Fitting a nanobody to dihydroneopterin aldolase

Oily side chains are favorable to bury, whereas charged and polar groups resist leaving water unless they find a partner. The site considered here, on 7,8-dihydroneopterin aldolase from Lactobacillales, mixes both kinds across helices and a loop. A binder has to cover the one without stranding the other.

The target sequence: MGKIKLNNMQFHTYNGVLVEEKKIGQRIQIDVEIQYPIETQVHDDDLTTTISYADVYDDVANFVNEFNFNLIESVANGLLQLLLAKYPMAEAMTVRIRKVGVPIAGIFDNMEIEVSGVNQHDTK

The starting nanobody: QVQLQESGGGLVQPGGSLRLSCAASGTSGNINVAGWYRQAPGKERELVASILGEDLIMYAESVEGRFTISRDNVKNTLYLQMNSLKPEDTAMYYCRDFLEDSWGQGTQVTVSS

Co-folded model of the target and the binder:
């Protein structure tokens, strides 16, 4: 079982519950991990036997640009459900989203939300 | 592969209400990440309301408090209840299934004084 990882994709978004987050926006960082049986499915040096990370990146970018949820948990859940549905050949996915520069009193590098899901092979 | 059919558009006076429906059919049939877009003449198509997963709902700021998106999973139908309509809401309204990137043909909404 292999993994395809898109690490630290960065976007400027206008999500959040605070008025300042919605007006000024904020930078988020997104990881996507895809469990895919690379060892057994990828053959003949053929792109059609793998999952295109370029296509996955485009899906993530489009999702983030189209939707302004109040909560990054909602961004993570929505993105996970989108990707699981679009890539049924993937066995599982993990989405991590980090807020950088959180307007909370405290000392830390960032906050991170992680969600994971599996594909059922008969999802229609 | 999913096919979308919008209905419920029409001519209405300012302050009036309309309810749009988007019936989904096809081999996949299941609306899970979907939304309503609109396009006024000479303008870009814009997202009006979306429903993602079970209960993640968003609205454009211009319609928040006036429009309500909902989904009936038994009928596989997406709805947009539009209240307190304004002339600025005049547009062709489209249903989109974001997962398969499928669009309906649209239904015209005209709000005229």

All structures and effects on binding came from computer models and their scores, and none was measured. Residues are numbered sequentially along each chain, without an antibody numbering scheme. Every replacement was in the nanobody, and each mutant was built on and compared with the best design so far, called the working design.

Mutant 1. V33F, in CDR1, was predicted to improve binding greatly. The starting nanobody had no reliable modelled position on the target, so V33 had no contacts to compare. The new F33 lay against the target's helical residues Q81, L82 and A85. A large nonpolar ring suits a leucine and alanine surface, and probably supplied an anchor that the short valine could not. This mutant became the working design.

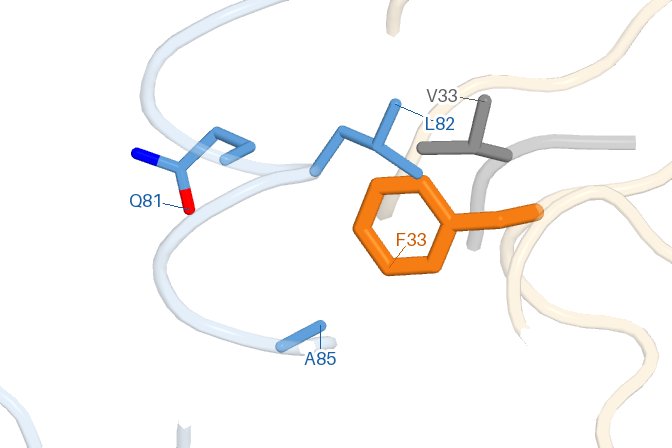
V33F beside target Q81, L82 and A85, with the old side chain gray, the new one orange and target residues blue. Throughout, dashed lines are the polar contacts of just the one model drawn; the text counts only contacts that most of the models share.

Mutant 2. With A34M in CDR1 and M58Y in CDR2, predicted binding was stronger. Position 34 made no lasting target contact as either residue. M58 had rested on the target loop of F67, N68 and F69, and Y58 kept those contacts while adding a hydrogen bond to the N68 backbone. Tyrosine can offer a ring to the phenylalanines and a hydroxyl to the main chain, which makes it the likelier contributor, although the replacements were not separated. Both were kept.

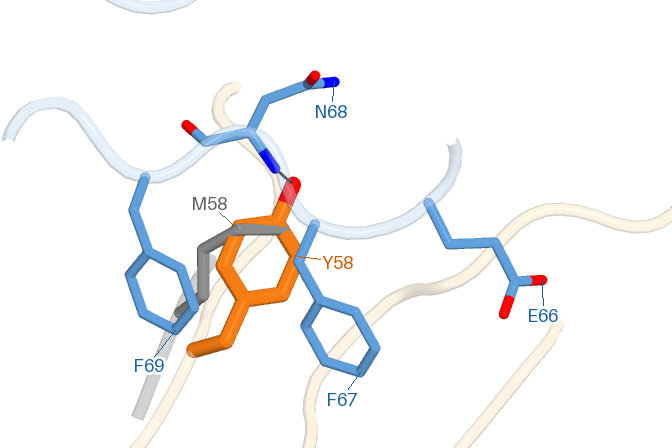
M58Y with target E66, F67, N68 and F69.

Mutant 3. N32D in CDR1 and F98L in CDR3 together ranked higher. Position 32 had no persistent contact before or after. F98 had leaned on target F67, whereas L98 only grazed F67, L82 and K86. Elsewhere, nanobody L47 met target E66, and nanobody E61 formed a salt bridge with target K22. Removing a bulky ring may have let the nanobody settle differently, but neither replacement can be credited alone. The pair joined the working design.

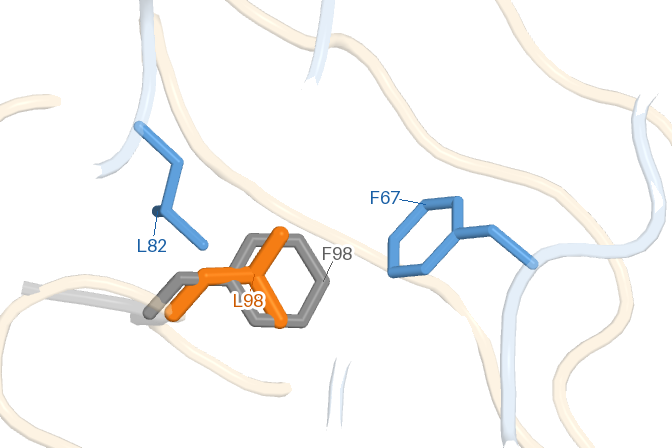
F98L with target F67 and L82.

Mutant 4. The CDR3 pair L99V and E100S was superior by the score. Like the leucine before it, V99 touched target A85 and K86, but its backbone also hydrogen-bonded to K86. That lysine gained a further hydrogen bond from the backbone of nanobody L98 and a salt bridge with nanobody D101, while nanobody L56 reached target S74. Position 100 had no regular partner in either form. The pair may have helped CDR3 arrange its polar groups around the lysine, and both were carried forward.

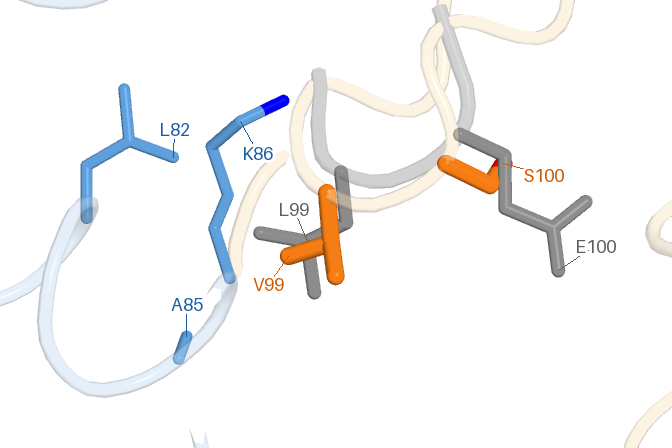
L99V and E100S with target L82, A85 and K86.

Mutant 5. G29N, in CDR1, left predicted binding about the same. Neither glycine nor asparagine engaged the target consistently, so the added amide had no evident partner. The working design kept G29.

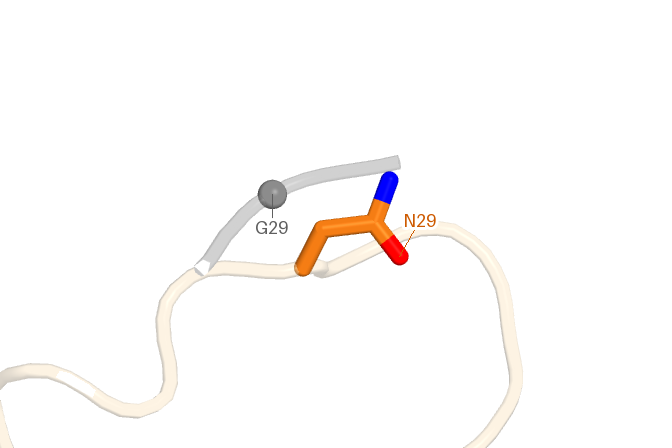
G29N, with no target residue close enough to draw.

Mutant 6. Combining S28P with G29N also gave a roughly equal ranking. Both CDR1 positions lacked stable target contacts before and after. Proline restricts the backbone, but any stiffening here brought no apparent benefit, and the pair was set aside.

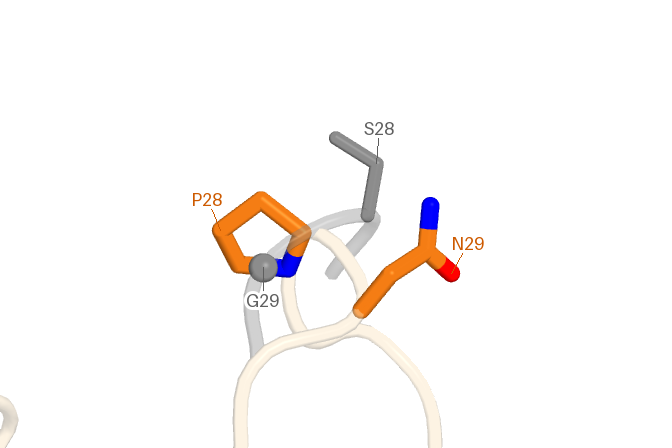
S28P and G29N, with no target residue close enough to draw.

Mutant 7. Y58H in CDR2 with V99D in CDR3 was expected to be a much weaker binder. H58 retained the tyrosine's contacts with the target loop, including the hydrogen bond to N68. D99 still touched target A85 but lost both the packing and the backbone hydrogen bond with K86. An acid near a lysine might seem attractive, yet no salt bridge appeared at this position. The cost could have come from placing a charge against alanine, from the smaller, more polar ring at 58, or from both. Neither was kept.

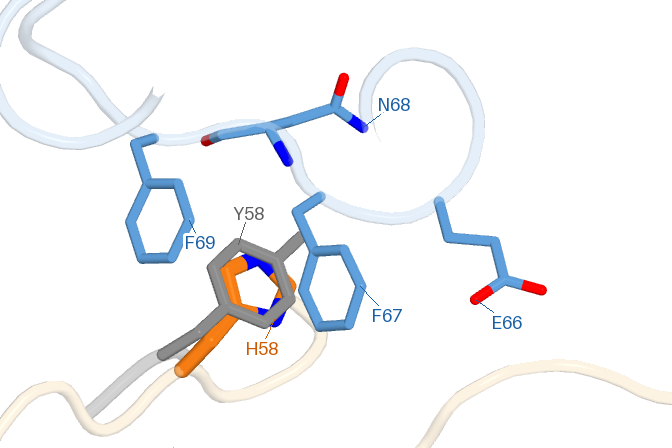
Y58H with target E66, F67, N68 and F69.

Mutant 8. F33I in CDR1 and L98W in CDR3 were together predicted to impair binding. I33 reached only target Q81, giving up L82 and A85. W98 spread across target N62, E66, F67 and L82, but the backbone hydrogen bond from position 98 to K86 disappeared, as did nanobody V99's contacts with that lysine. The tryptophan's broad coverage apparently did not make up for the losses along the helix. The working design stayed as it was.

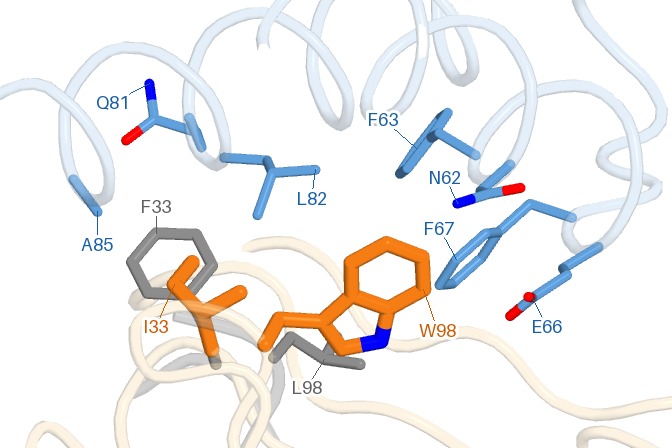
L98W and F33I with target residues including E66, F67, Q81, L82 and A85.

Mutant 9. I57Y, in CDR2, made little difference to the score. Isoleucine and tyrosine both merely brushed target F69, suggesting that this position was poorly placed to use a larger side chain. I57 remained.

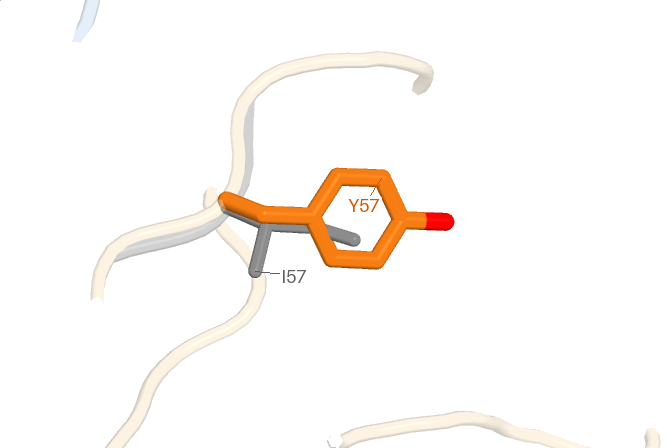
I57Y, with no target residue close enough to draw.

Mutant 10. The CDR2 replacements L56I and Y58N ranked lower. I56 kept target F69 but traded S74 for N77 and G78, and nanobody L52 shifted from F69 to G78. Nanobody Y37 lost its packing with target E66, and V99 its packing with K86. N58 preserved the loop contacts and the N68 hydrogen bond, so that bond was not enough to protect the ranking. Either the missing ring or the altered branching at 56 could have disturbed the fit, and both replacements were dropped.

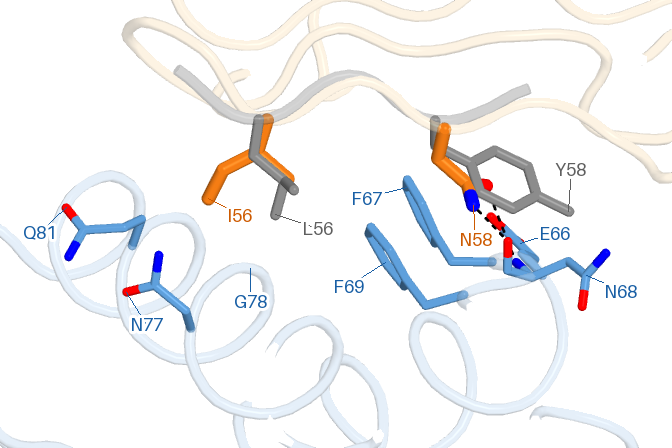
Y58N and L56I with target residues including F67, N68, F69, N77 and G78.

Mutant 11. Predicted binding was essentially unchanged by F33L in CDR1. Leucine held target Q81 and L82 but not A85. Nanobody L52 picked up target G78, while L98 and V99 lost their backbone hydrogen bonds to K86. Position 33 therefore seemed not to need a ring if a nonpolar side chain still reached L82, and those hydrogen bonds appeared dispensable in this arrangement. F33 stayed.

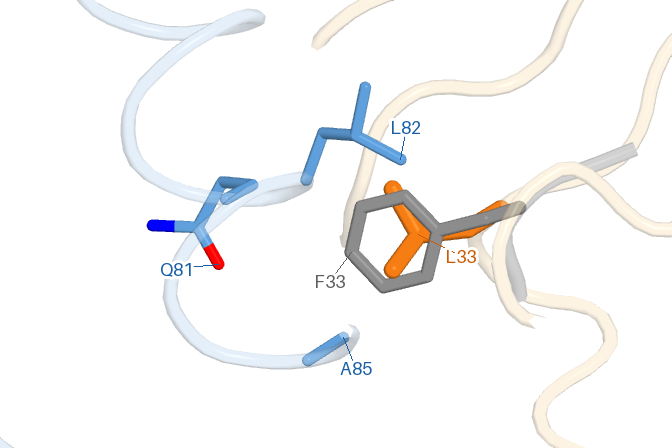
F33L with target Q81, L82 and A85.

Mutant 12. S50L, in CDR2, was far inferior by the score. Both serine and leucine touched target F67. With leucine present, however, nanobody L52 and Y58 lost F67 and L47 lost target E66, although L98 gained F67. Leucine would ordinarily suit a phenylalanine, but here its bulk probably crowded out well-placed neighbors. The small serine was retained.

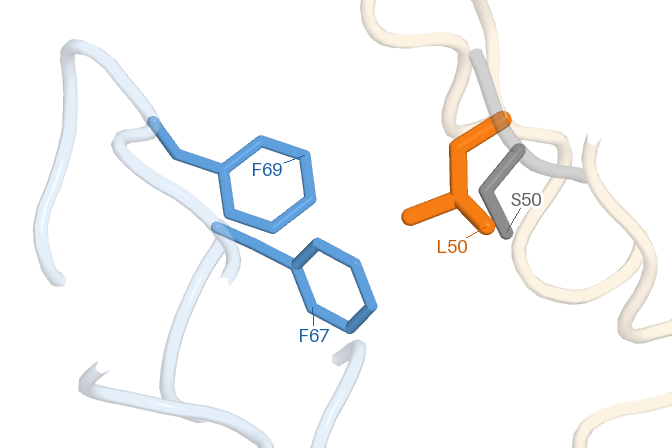
S50L with target F67 and F69.

Mutant 13. For F33Y in CDR1 combined with Y58H in CDR2, predicted binding was much weaker. Y33 covered target Q81, L82 and A85 just as phenylalanine had. H58 kept target F67, F69 and the N68 backbone hydrogen bond but no longer packed against N68, and nanobody L56 lost target S74. These modest changes do not explain so large a drop. Histidine at 58 was shared with mutant 7, which makes it a suspect, though it was never tested alone and the new hydroxyl at 33 may also have been costly. The pair was discarded.

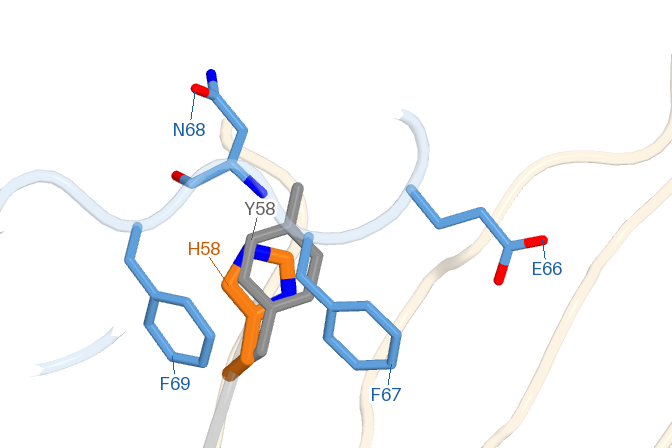
Y58H with target E66, F67, N68 and F69.

Mutant 14. F33L in CDR1 with I57T in CDR2 ranked about level with the working design. The changes echoed mutant 11: position 33 lost target A85, nanobody L52 gained G78, and the backbone hydrogen bonds to K86 went missing. T57 skimmed target F69 as lightly as isoleucine had, another sign of a tolerant position. Neither replacement was adopted.

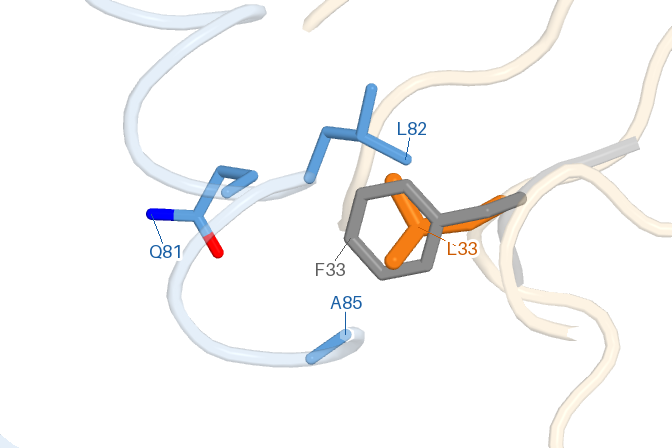
F33L with target Q81, L82 and A85.

Mutant 15. On its own, Y58I in CDR2 was predicted to weaken binding. Isoleucine still met target F67 and F69, but lost N68 and the hydrogen bond to its backbone. Nanobody Y37 and L47 also stopped packing against target E66, while L98 gained F67. Nonpolar contact alone seemed insufficient here, as the hydrogen bond had in the asparagine and histidine mutants. Tyrosine, which combines a broad ring with a polar tip, was kept.

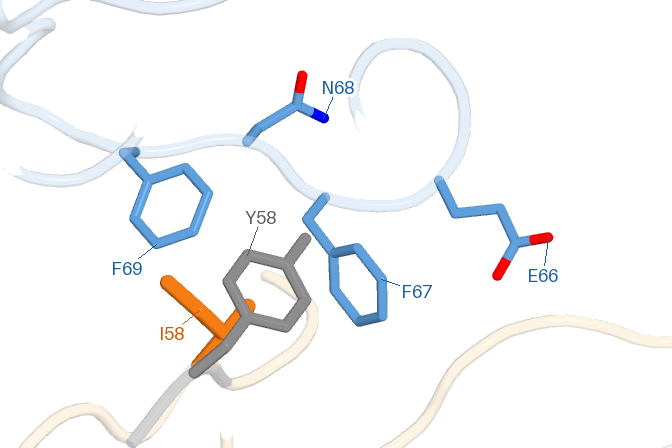
Y58I with target E66, F67, N68 and F69.

Mutant 16. L98Y, in CDR3, had no clear effect on predicted binding. Y98 settled against target F67 but lost the backbone hydrogen bond to K86, and nanobody V99 lost its hold on that lysine too. The gain and the losses may have cancelled, and L98 stayed.

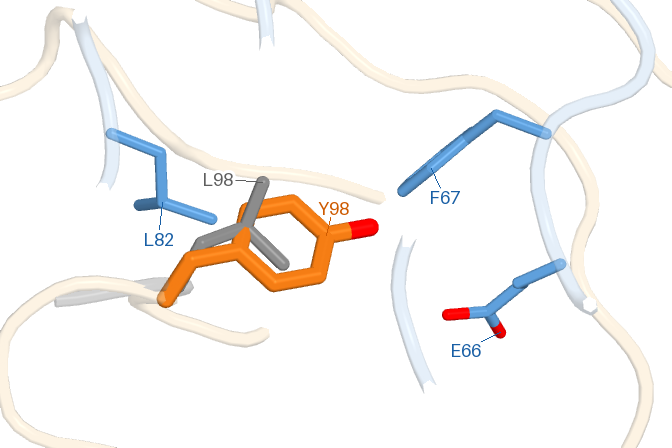
L98Y with target E66, F67 and L82.

The best design overall was mutant 4, carrying N32D, V33F, A34M, M58Y, F98L, L99V and E100S. It ranked far above the start and had a confidently modelled interface.

Its sequence: QVQLQESGGGLVQPGGSLRLSCAASGTSGNIDFMGWYRQAPGKERELVASILGEDLIYYAESVEGRFTISRDNVKNTLYLQMNSLKPEDTAMYYCRDLVSDSWGQGTQVTVSS

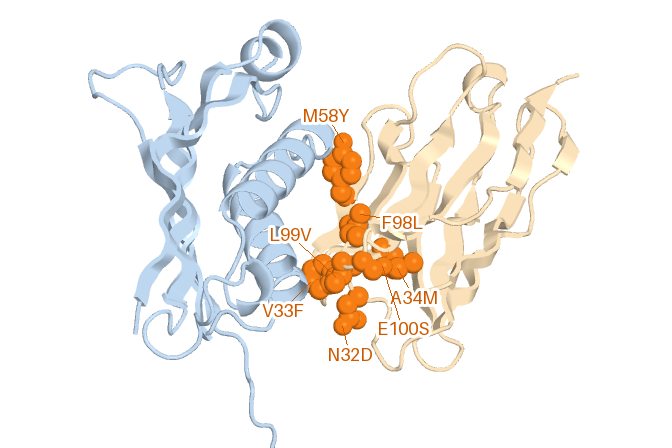
The final complex, with the target pale blue, the nanobody pale orange and side chains that differ from the start shown as orange spheres.

For this target, the predictions favor covering two nonpolar patches. The helical patch around Q81, L82 and A85 suits phenylalanine or leucine at nanobody position 33. The loop from F67 to F69 suits tyrosine at 58, bonded to the N68 backbone, and a small residue at 50, with nanobody L47, L52 and L56 packed nearby. The target's charges had partners in the final model: E66 paired with nanobody Y37 and R96, and K86 with nanobody D101 and the backbone at 98 and 99, although D101 also sat near the like-charged target D59. Valine at 99 supplied nonpolar contact with target A85 and K86.

The predictions argue most directly against leucine's bulk at 50 and isoleucine in place of tyrosine at 58. Histidine or asparagine at 58, aspartate at 99, isoleucine or tyrosine at 33, isoleucine at 56 and tryptophan at 98 also deserve caution, though each ranked lower only as part of a pair. The replacements tried at 28, 29 and 57 made little difference.